The target was toxin ParE1 from Methylococcaceae.

Target sequence: MGSYKLSKKARADLKRIWLYGVKTHGNQRAEQYHQGLLDRFAQIAEQPYLYQAVDNIRAGYRRSVYGTDSIYYRINGGIVEIMTILGHQDTEDWL

Starting nanobody, numbered sequentially along the chain: QVQLQESGGGLVQAGGSLRLSCAASGSNIRVNSGGWYRQAPGKEREFVAAIYSSGSTNYRDSVKGRFTISRDNAKNTVYLQMNSLKPEDTAVYYCAADISVGFGSNVYWGQGTQVTVSS

All structures and outcomes described here were computed from predictions of the binding interface, and none was measured.

## Variant 1: position 106

The first variant had serine in place of Asn106, a binder CDR3 residue that only grazed target Arg40 and Gln43. It ranked about level with the starting design, which remained the parent. Serine made the same marginal contacts, while binder Ser105 lost its hydrogen bond to the backbone of target Val65. The asparagine amide apparently contributed little.

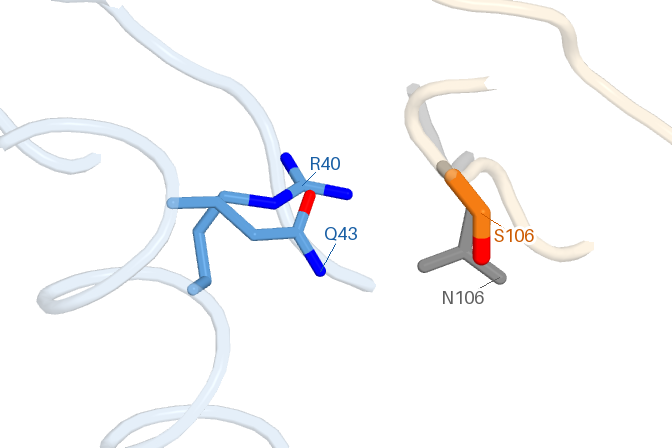
Serine in place of Asn106 beside target Arg40 and Gln43, with the old side chain gray, the new one orange and target residues blue. Throughout, dashed lines are the polar contacts of just the one model drawn; some don't hold up in repeat predictions, and the text doesn't count them.

## Variant 2: position 98

Leucine went in place of Asp98, which lay in CDR3 against target Tyr51. The variant was predicted to bind worse and was dropped. Leucine could not be placed reliably, so no new contacts were available to explain the decline.

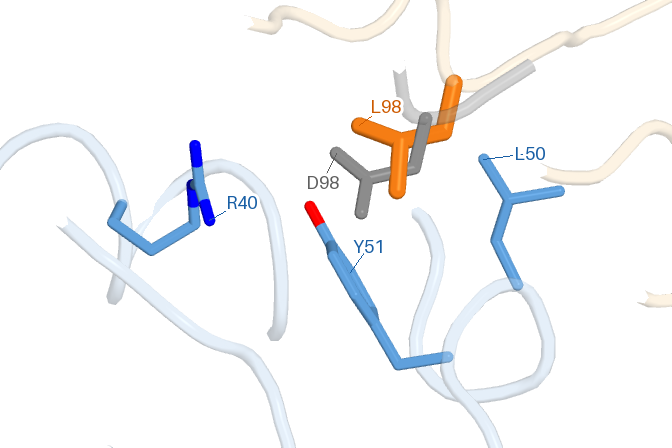
Leucine in place of Asp98, with target Arg40, Leu50 and Tyr51.

## Variant 3: position 106

This variant carried threonine in place of Asn106, at the fringe of target Arg40 and Gln43. Its rank was essentially unchanged, and the parent stayed. Threonine formed a hydrogen bond to Gln43, but binder Ser105 lost its bond to the target Val65 backbone. The two changes may have offset each other, or both may have mattered little.

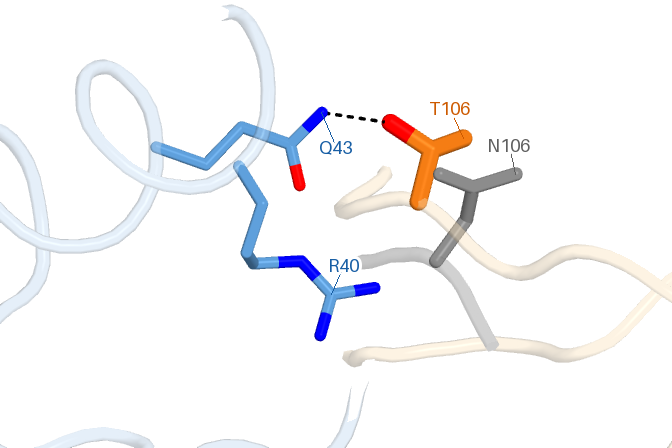
Threonine in place of Asn106, with target Arg40 and Gln43.

## Variant 4: position 53

In CDR2, histidine stood in place of Ser53, which had hydrogen-bonded to target Gln52. Predicted binding was about the same, and the substitution was not kept. Histidine merely brushed Gln52, suggesting that the serine's bond was dispensable.

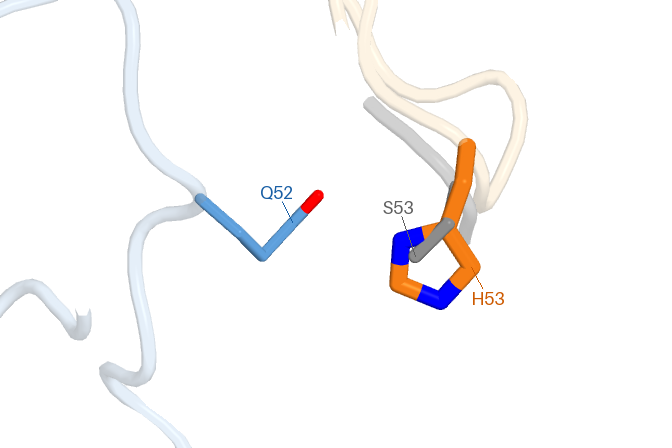
Histidine in place of Ser53, with target Gln52.

## Variant 5: position 104

Alanine was put in place of Gly104, a CDR3 residue with no consistent target contact. The variant ranked alongside the parent and did not replace it. Alanine found no steady partner either, and the bond from binder Ser105 to the target Val65 backbone disappeared. The loop seemed to tolerate a methyl group without profiting from it.

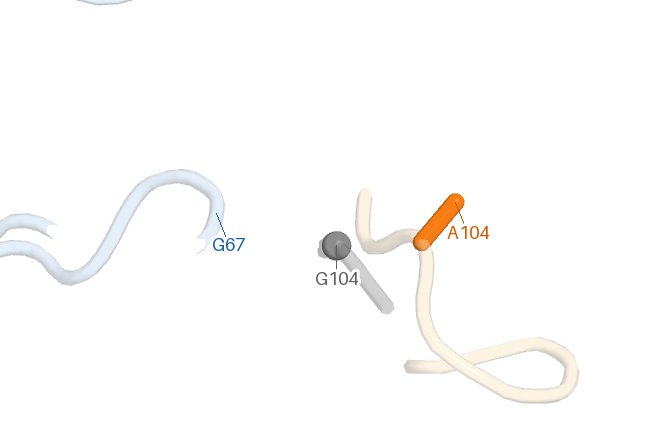
Alanine in place of Gly104, with target Gly67.

## Variant 6: position 98

Here methionine was in place of Asp98, the CDR3 residue resting on target Tyr51. The variant was expected to be a much weaker binder and was discarded. Methionine had no dependable modelled position, leaving the cause unclear, although a long, uncharged side chain may be a poor substitute for a short acid here.

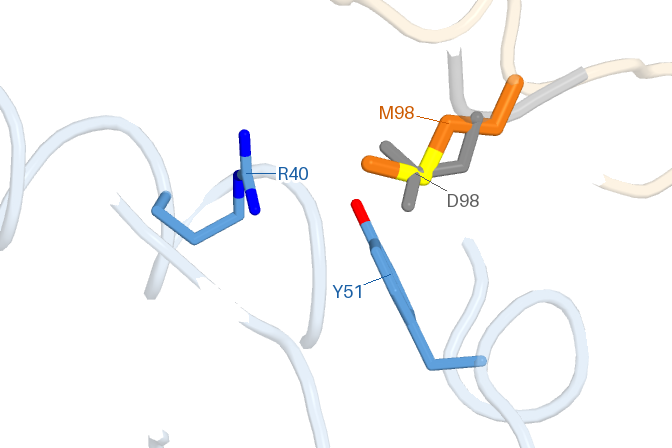
Methionine in place of Asp98, with target Arg40 and Tyr51.

## Variant 7: position 33

CDR1 received asparagine in place of Ser33, which had hydrogen-bonded to the backbone of target Leu50. This variant ranked higher and became the parent. Asparagine preserved that bond and also nestled against Leu50, although binder Ser105 lost its bond to the target Val65 backbone. A slightly larger polar side chain probably filled the space better while still satisfying the target's main chain.

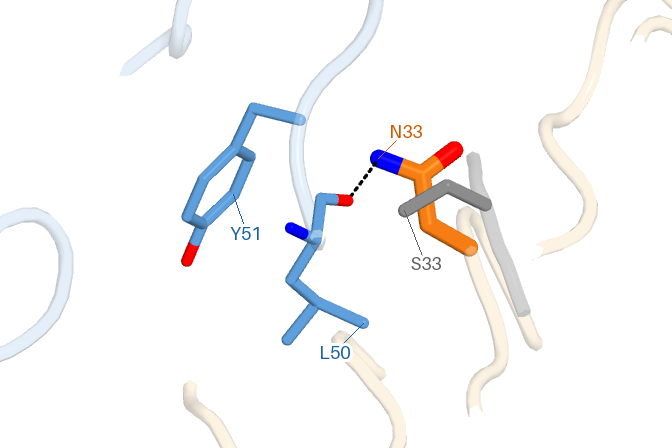
Asparagine in place of Ser33, with target Leu50 and Tyr51.

## Variant 8: positions 58 and 98

Leucine in place of Asn58 in CDR2 came together with asparagine in place of Asp98 in CDR3. Asn58 had skimmed target Tyr49 and Arg62. In this parent, Asp98 formed a salt bridge with target Arg40 as well as lying against Tyr51. The pair was predicted to bind worse, and neither substitution was kept.

Leu58 settled against target Tyr49, while Asn98 stayed on Tyr51 and hydrogen-bonded to it. The salt bridge was gone, as was a hydrogen bond from binder Ser56 to target Gln52. Losing the charge was a plausible cause, but this variant could not separate the two substitutions.

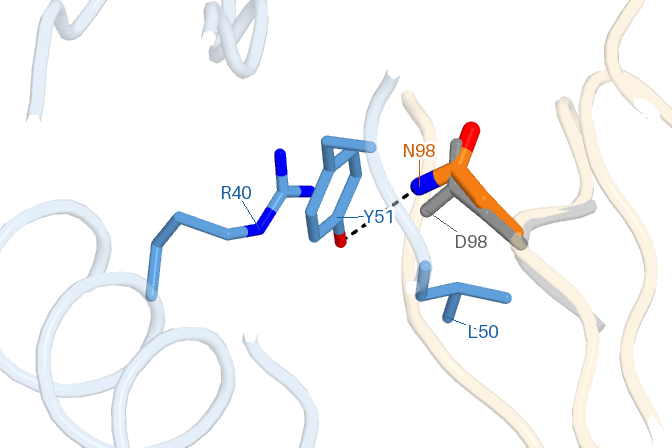
Asparagine in place of Asp98, with target Arg40, Leu50 and Tyr51.

## Variant 9: position 98

Methionine in place of Asp98 was now tried in the Asn33 parent, where the aspartate paired with target Arg40 and touched Tyr51. It ranked far lower and was set aside. The methionine's placement was again uncertain, but a neutral thioether cannot form a salt bridge, which probably accounted for part of the loss.

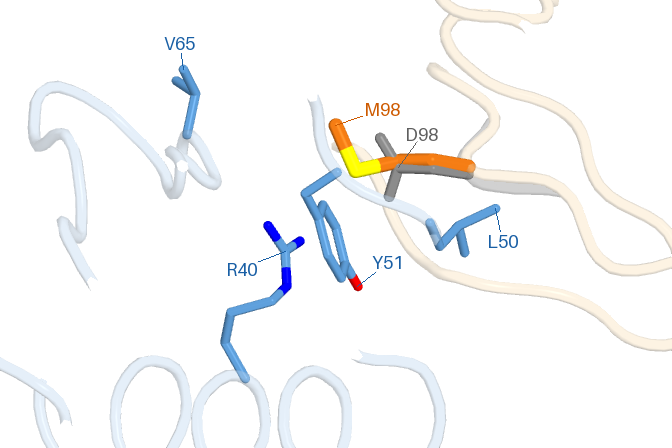
Methionine in place of Asp98, with target Arg40, Leu50, Tyr51 and Val65.

## Variant 10: position 52

Threonine went in place of Tyr52 in CDR2. The tyrosine had hydrogen-bonded to the backbone of target Tyr49 and lain across target Leu50, Tyr51 and Gln52. Predicted binding was far worse, so the parent stood. No reliable arrangement emerged for threonine. Although it has a hydroxyl, it probably lacked both the reach and the broad surface of the aromatic side chain.

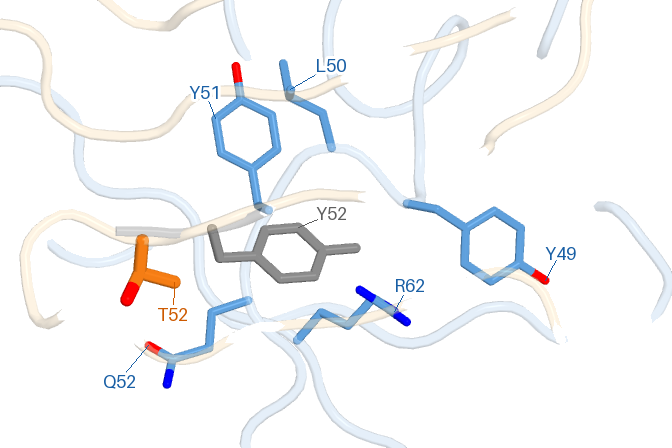
Threonine in place of Tyr52, with target Tyr49, Leu50, Tyr51, Gln52 and Arg62.

## Variant 11: position 52

The next substitution was leucine in place of Tyr52, whose side chain spanned the target from Tyr49 to Gln52. The variant was expected to be a far weaker binder and was not carried forward. Leucine's contacts could not be assigned with confidence. Taken with the threonine result, this suggested that neither hydrophobic bulk nor a hydroxyl alone could stand in for tyrosine.

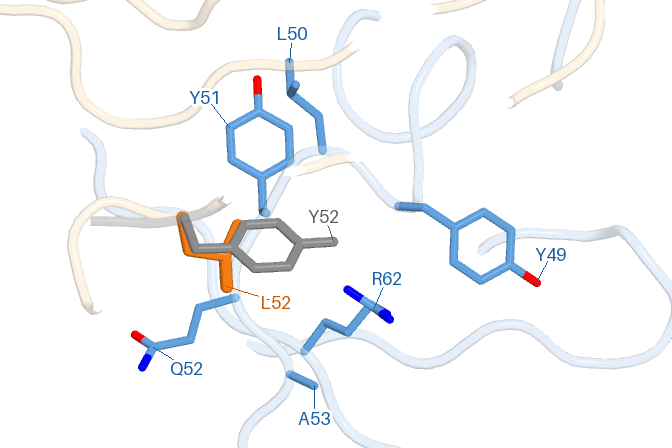
Leucine in place of Tyr52, with target Tyr49 through Ala53 and Arg62.

## Variant 12: position 58

Glutamate was introduced in place of Asn58, which had made only glancing contact from CDR2 with target Tyr49 and Arg62. The variant was predicted to bind better and became the parent. Glu58 formed a salt bridge with Arg62. Its extra length and negative charge likely turned a loose approach into a useful pairing with this positive residue on a target strand.

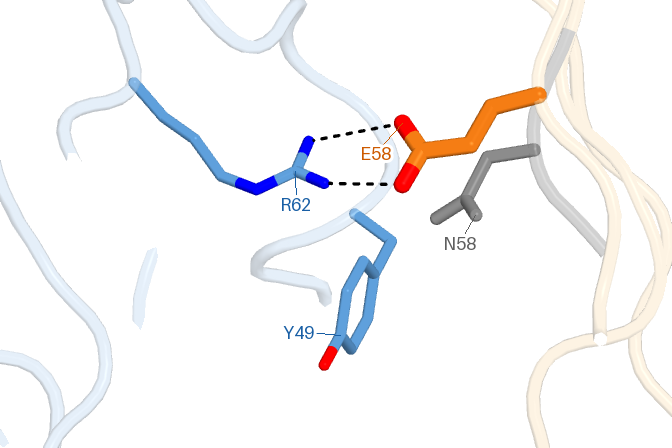
Glutamate in place of Asn58, with target Tyr49 and Arg62.

## Variant 13: position 33

This variant had methionine in place of Asn33, the CDR1 residue that sat against target Leu50 and bonded to its backbone. It ranked much lower, and asparagine was retained. Methionine touched both Leu50 and Tyr51 of the target but made no hydrogen bond. Serine and asparagine had each supplied that bond, and wider nonpolar contact apparently could not compensate for its loss.

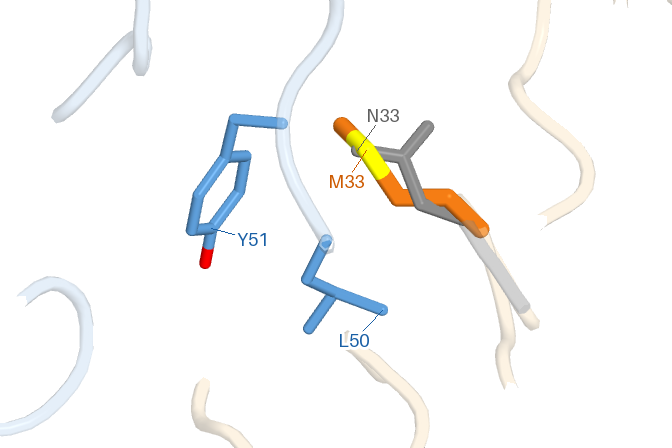
Methionine in place of Asn33, with target Leu50 and Tyr51.

## Variant 14: position 98

Valine stood in place of Asp98, the CDR3 partner of target Arg40 and Tyr51. Expected to be a weaker binder, the variant was dropped. Valine lay against target Leu50 and Tyr51 without the salt bridge, and binder Asn33 no longer fitted closely against Leu50. Hydrophobic contact seemed an inadequate exchange for the charge pair.

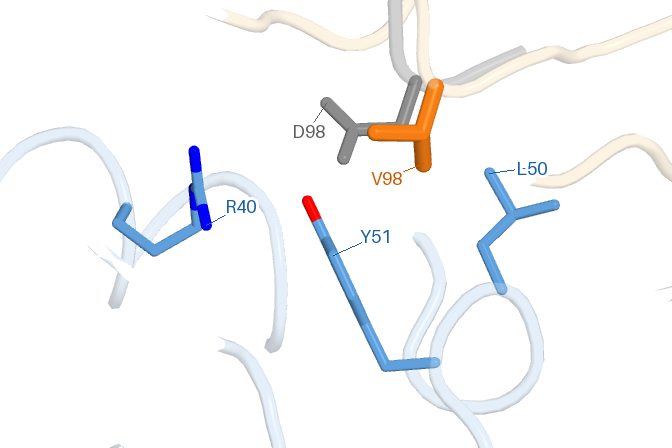
Valine in place of Asp98, with target Arg40, Leu50 and Tyr51.

## Variant 15: position 98

Asparagine in place of Asp98 was now tested alone, in a parent whose aspartate bridged to target Arg40 and rested on Tyr51. The variant ranked far lower and was rejected. Asparagine kept the Tyr51 contact and added a hydrogen bond to it, but lost the salt bridge. Because the two side chains are nearly the same shape, this was the clearest sign that the negative charge itself mattered.

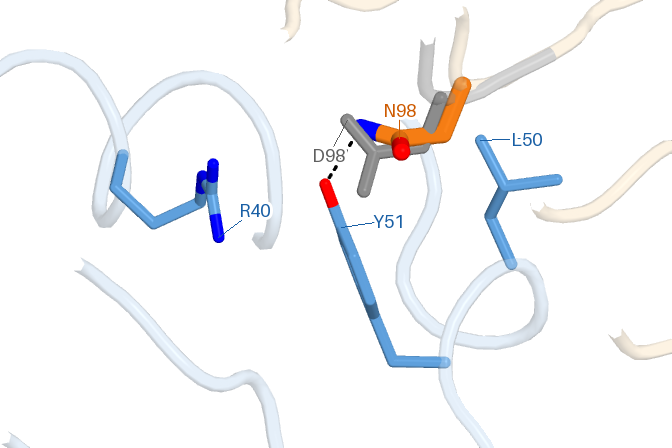
Asparagine in place of Asp98, with target Arg40, Leu50 and Tyr51.

## Variant 16: position 105

CDR3 received tyrosine in place of Ser105, which had hydrogen-bonded to target Arg40. Predicted binding hardly moved, and serine stayed. Tyrosine gave up that bond and leaned on target Tyr66 and Gly67 instead, apparently trading a polar interaction for surface contact of similar value.

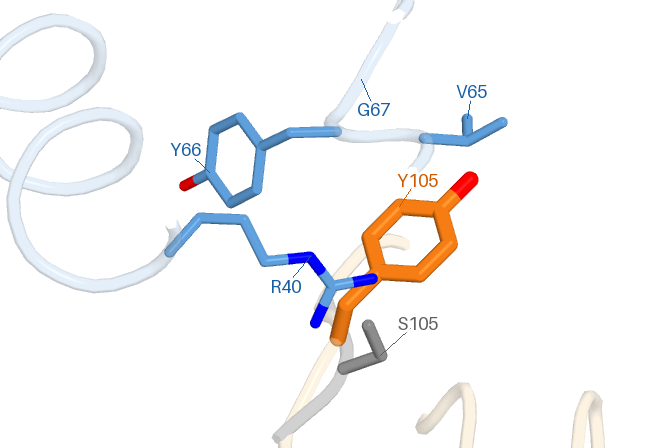
Tyrosine in place of Ser105, with target Arg40, Val65, Tyr66 and Gly67.

## Variant 17: positions 104 and 106

Leucine in place of Gly104 was combined with serine in place of Asn106, both in CDR3. Gly104 had no lasting target contact, while Asn106 in this parent hydrogen-bonded to target Gln43. The variant was expected to be a much stronger binder and became the parent, with both substitutions.

Leu104 reached target Tyr33, on a helix, and Tyr66, on a strand, while Ser106 maintained the bond to Gln43. Binder Phe103 gained contact with target Gly67 and Thr68, and binder Asn33 lost its close fit against target Leu50. Serine at 106 had been neutral alone, though in an earlier parent, so leucine was the likelier source of the gain. It probably covered aromatic surface that glycine and alanine were too small to reach.

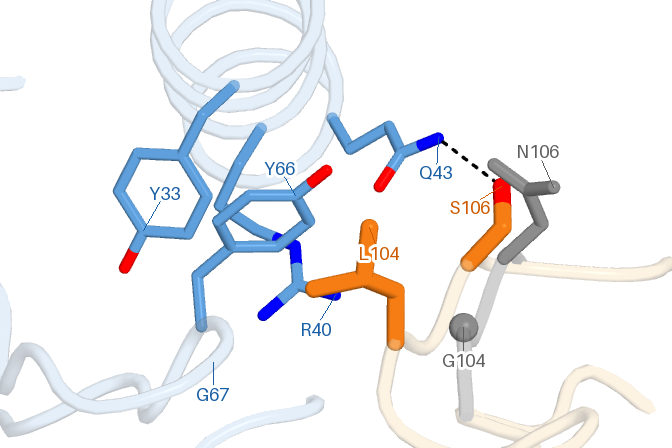
Leucine in place of Gly104 and serine in place of Asn106, with target Tyr33, Arg40, Gln43, Tyr66 and Gly67.

## Variant 18: position 50

Valine went in place of Ala50, a CDR2 residue in faint contact with target Tyr49. The ranking was about even, and the parent was kept. Valine met target Leu50, and binder Tyr52 gained a hydrogen bond to target Arg62. The contacts did not explain why these additions brought no benefit.

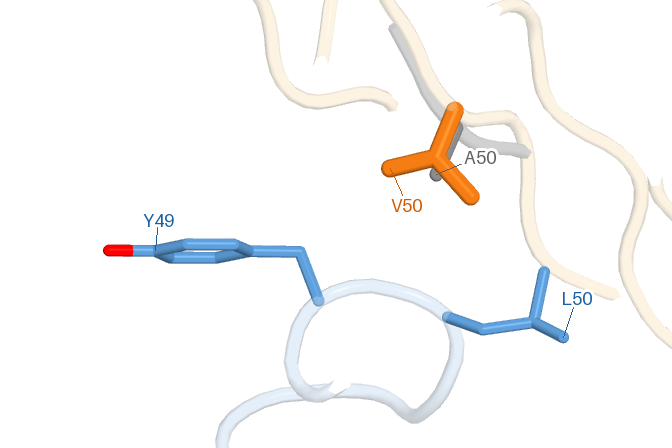
Valine in place of Ala50, with target Tyr49 and Leu50.

## Variant 19: positions 52 and 58

In CDR2, leucine in place of Tyr52 accompanied phenylalanine in place of Glu58. Tyr52 had bonded to the target Tyr49 backbone and covered target Leu50 through Gln52, and Glu58 had paired with target Arg62. The variant was predicted to bind far worse and was discarded. Neither new side chain could be positioned with confidence. Leucine at 52 had already caused a large drop alone and may have sufficed here, so the effect of phenylalanine remained unknown.

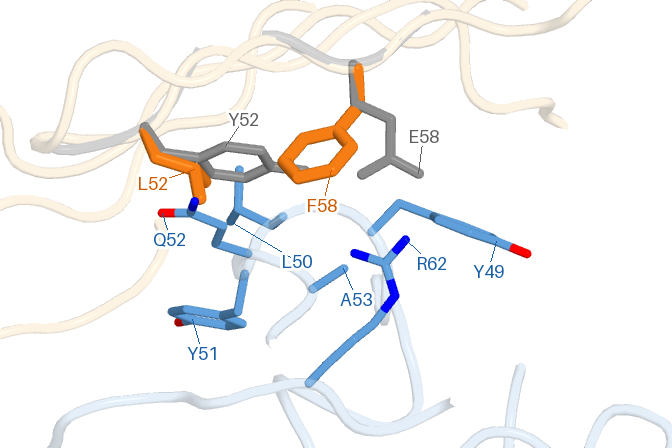
Leucine in place of Tyr52 and phenylalanine in place of Glu58, laid onto the parent's pose, with target Tyr49 through Ala53 and Arg62.

## The resulting design

Variant 17 was the best overall and ranked far higher than the start. It carried asparagine in place of Ser33, glutamate in place of Asn58, leucine in place of Gly104 and serine in place of Asn106, and its interface was predicted with confidence.

Final sequence: QVQLQESGGGLVQAGGSLRLSCAASGSNIRVNNGGWYRQAPGKEREFVAAIYSSGSTEYRDSVKGRFTISRDNAKNTVYLQMNSLKPEDTAVYYCAADISVGFLSSVYWGQGTQVTVSS

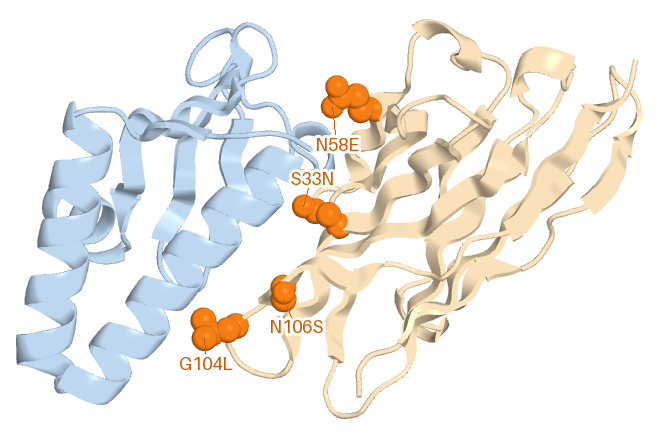
The whole final complex, with the target pale blue, the binder pale orange and the side chains that differ from the start as orange spheres.

## What the predictions favored

Against ParE1, the predictions favored acidic residues facing the target's arginines: binder Asp98 opposite Arg40, and Glu58 opposite Arg62. Along the target stretch from Tyr49 to Gln52, they favored side chains that could hydrogen-bond to the backbone, with tyrosine at binder position 52 and a compact polar residue at 33, where asparagine did best. In CDR3, the preferred design set hydrophobic Leu104 against target Tyr33 and Tyr66, Phe103 over target Gly67 and Thr68, and a small polar residue at 106 toward target Gln43.

Other contacts were present but untested. Binder Ser54 and Ser56 bonded to target Gln52, and binder Val107 met target Gln43 and Leu50. From the framework, Tyr37 and Trp109 lay against target Gln47, and Phe47 against target Tyr49.

Binder positions 50, 53, 105 and 106 tolerated the single substitutions tried, without gain. The changes to avoid were removing the charge at 98, even with asparagine, replacing Tyr52 with a smaller nonaromatic residue, and exchanging the backbone hydrogen bond from position 33 for nonpolar bulk.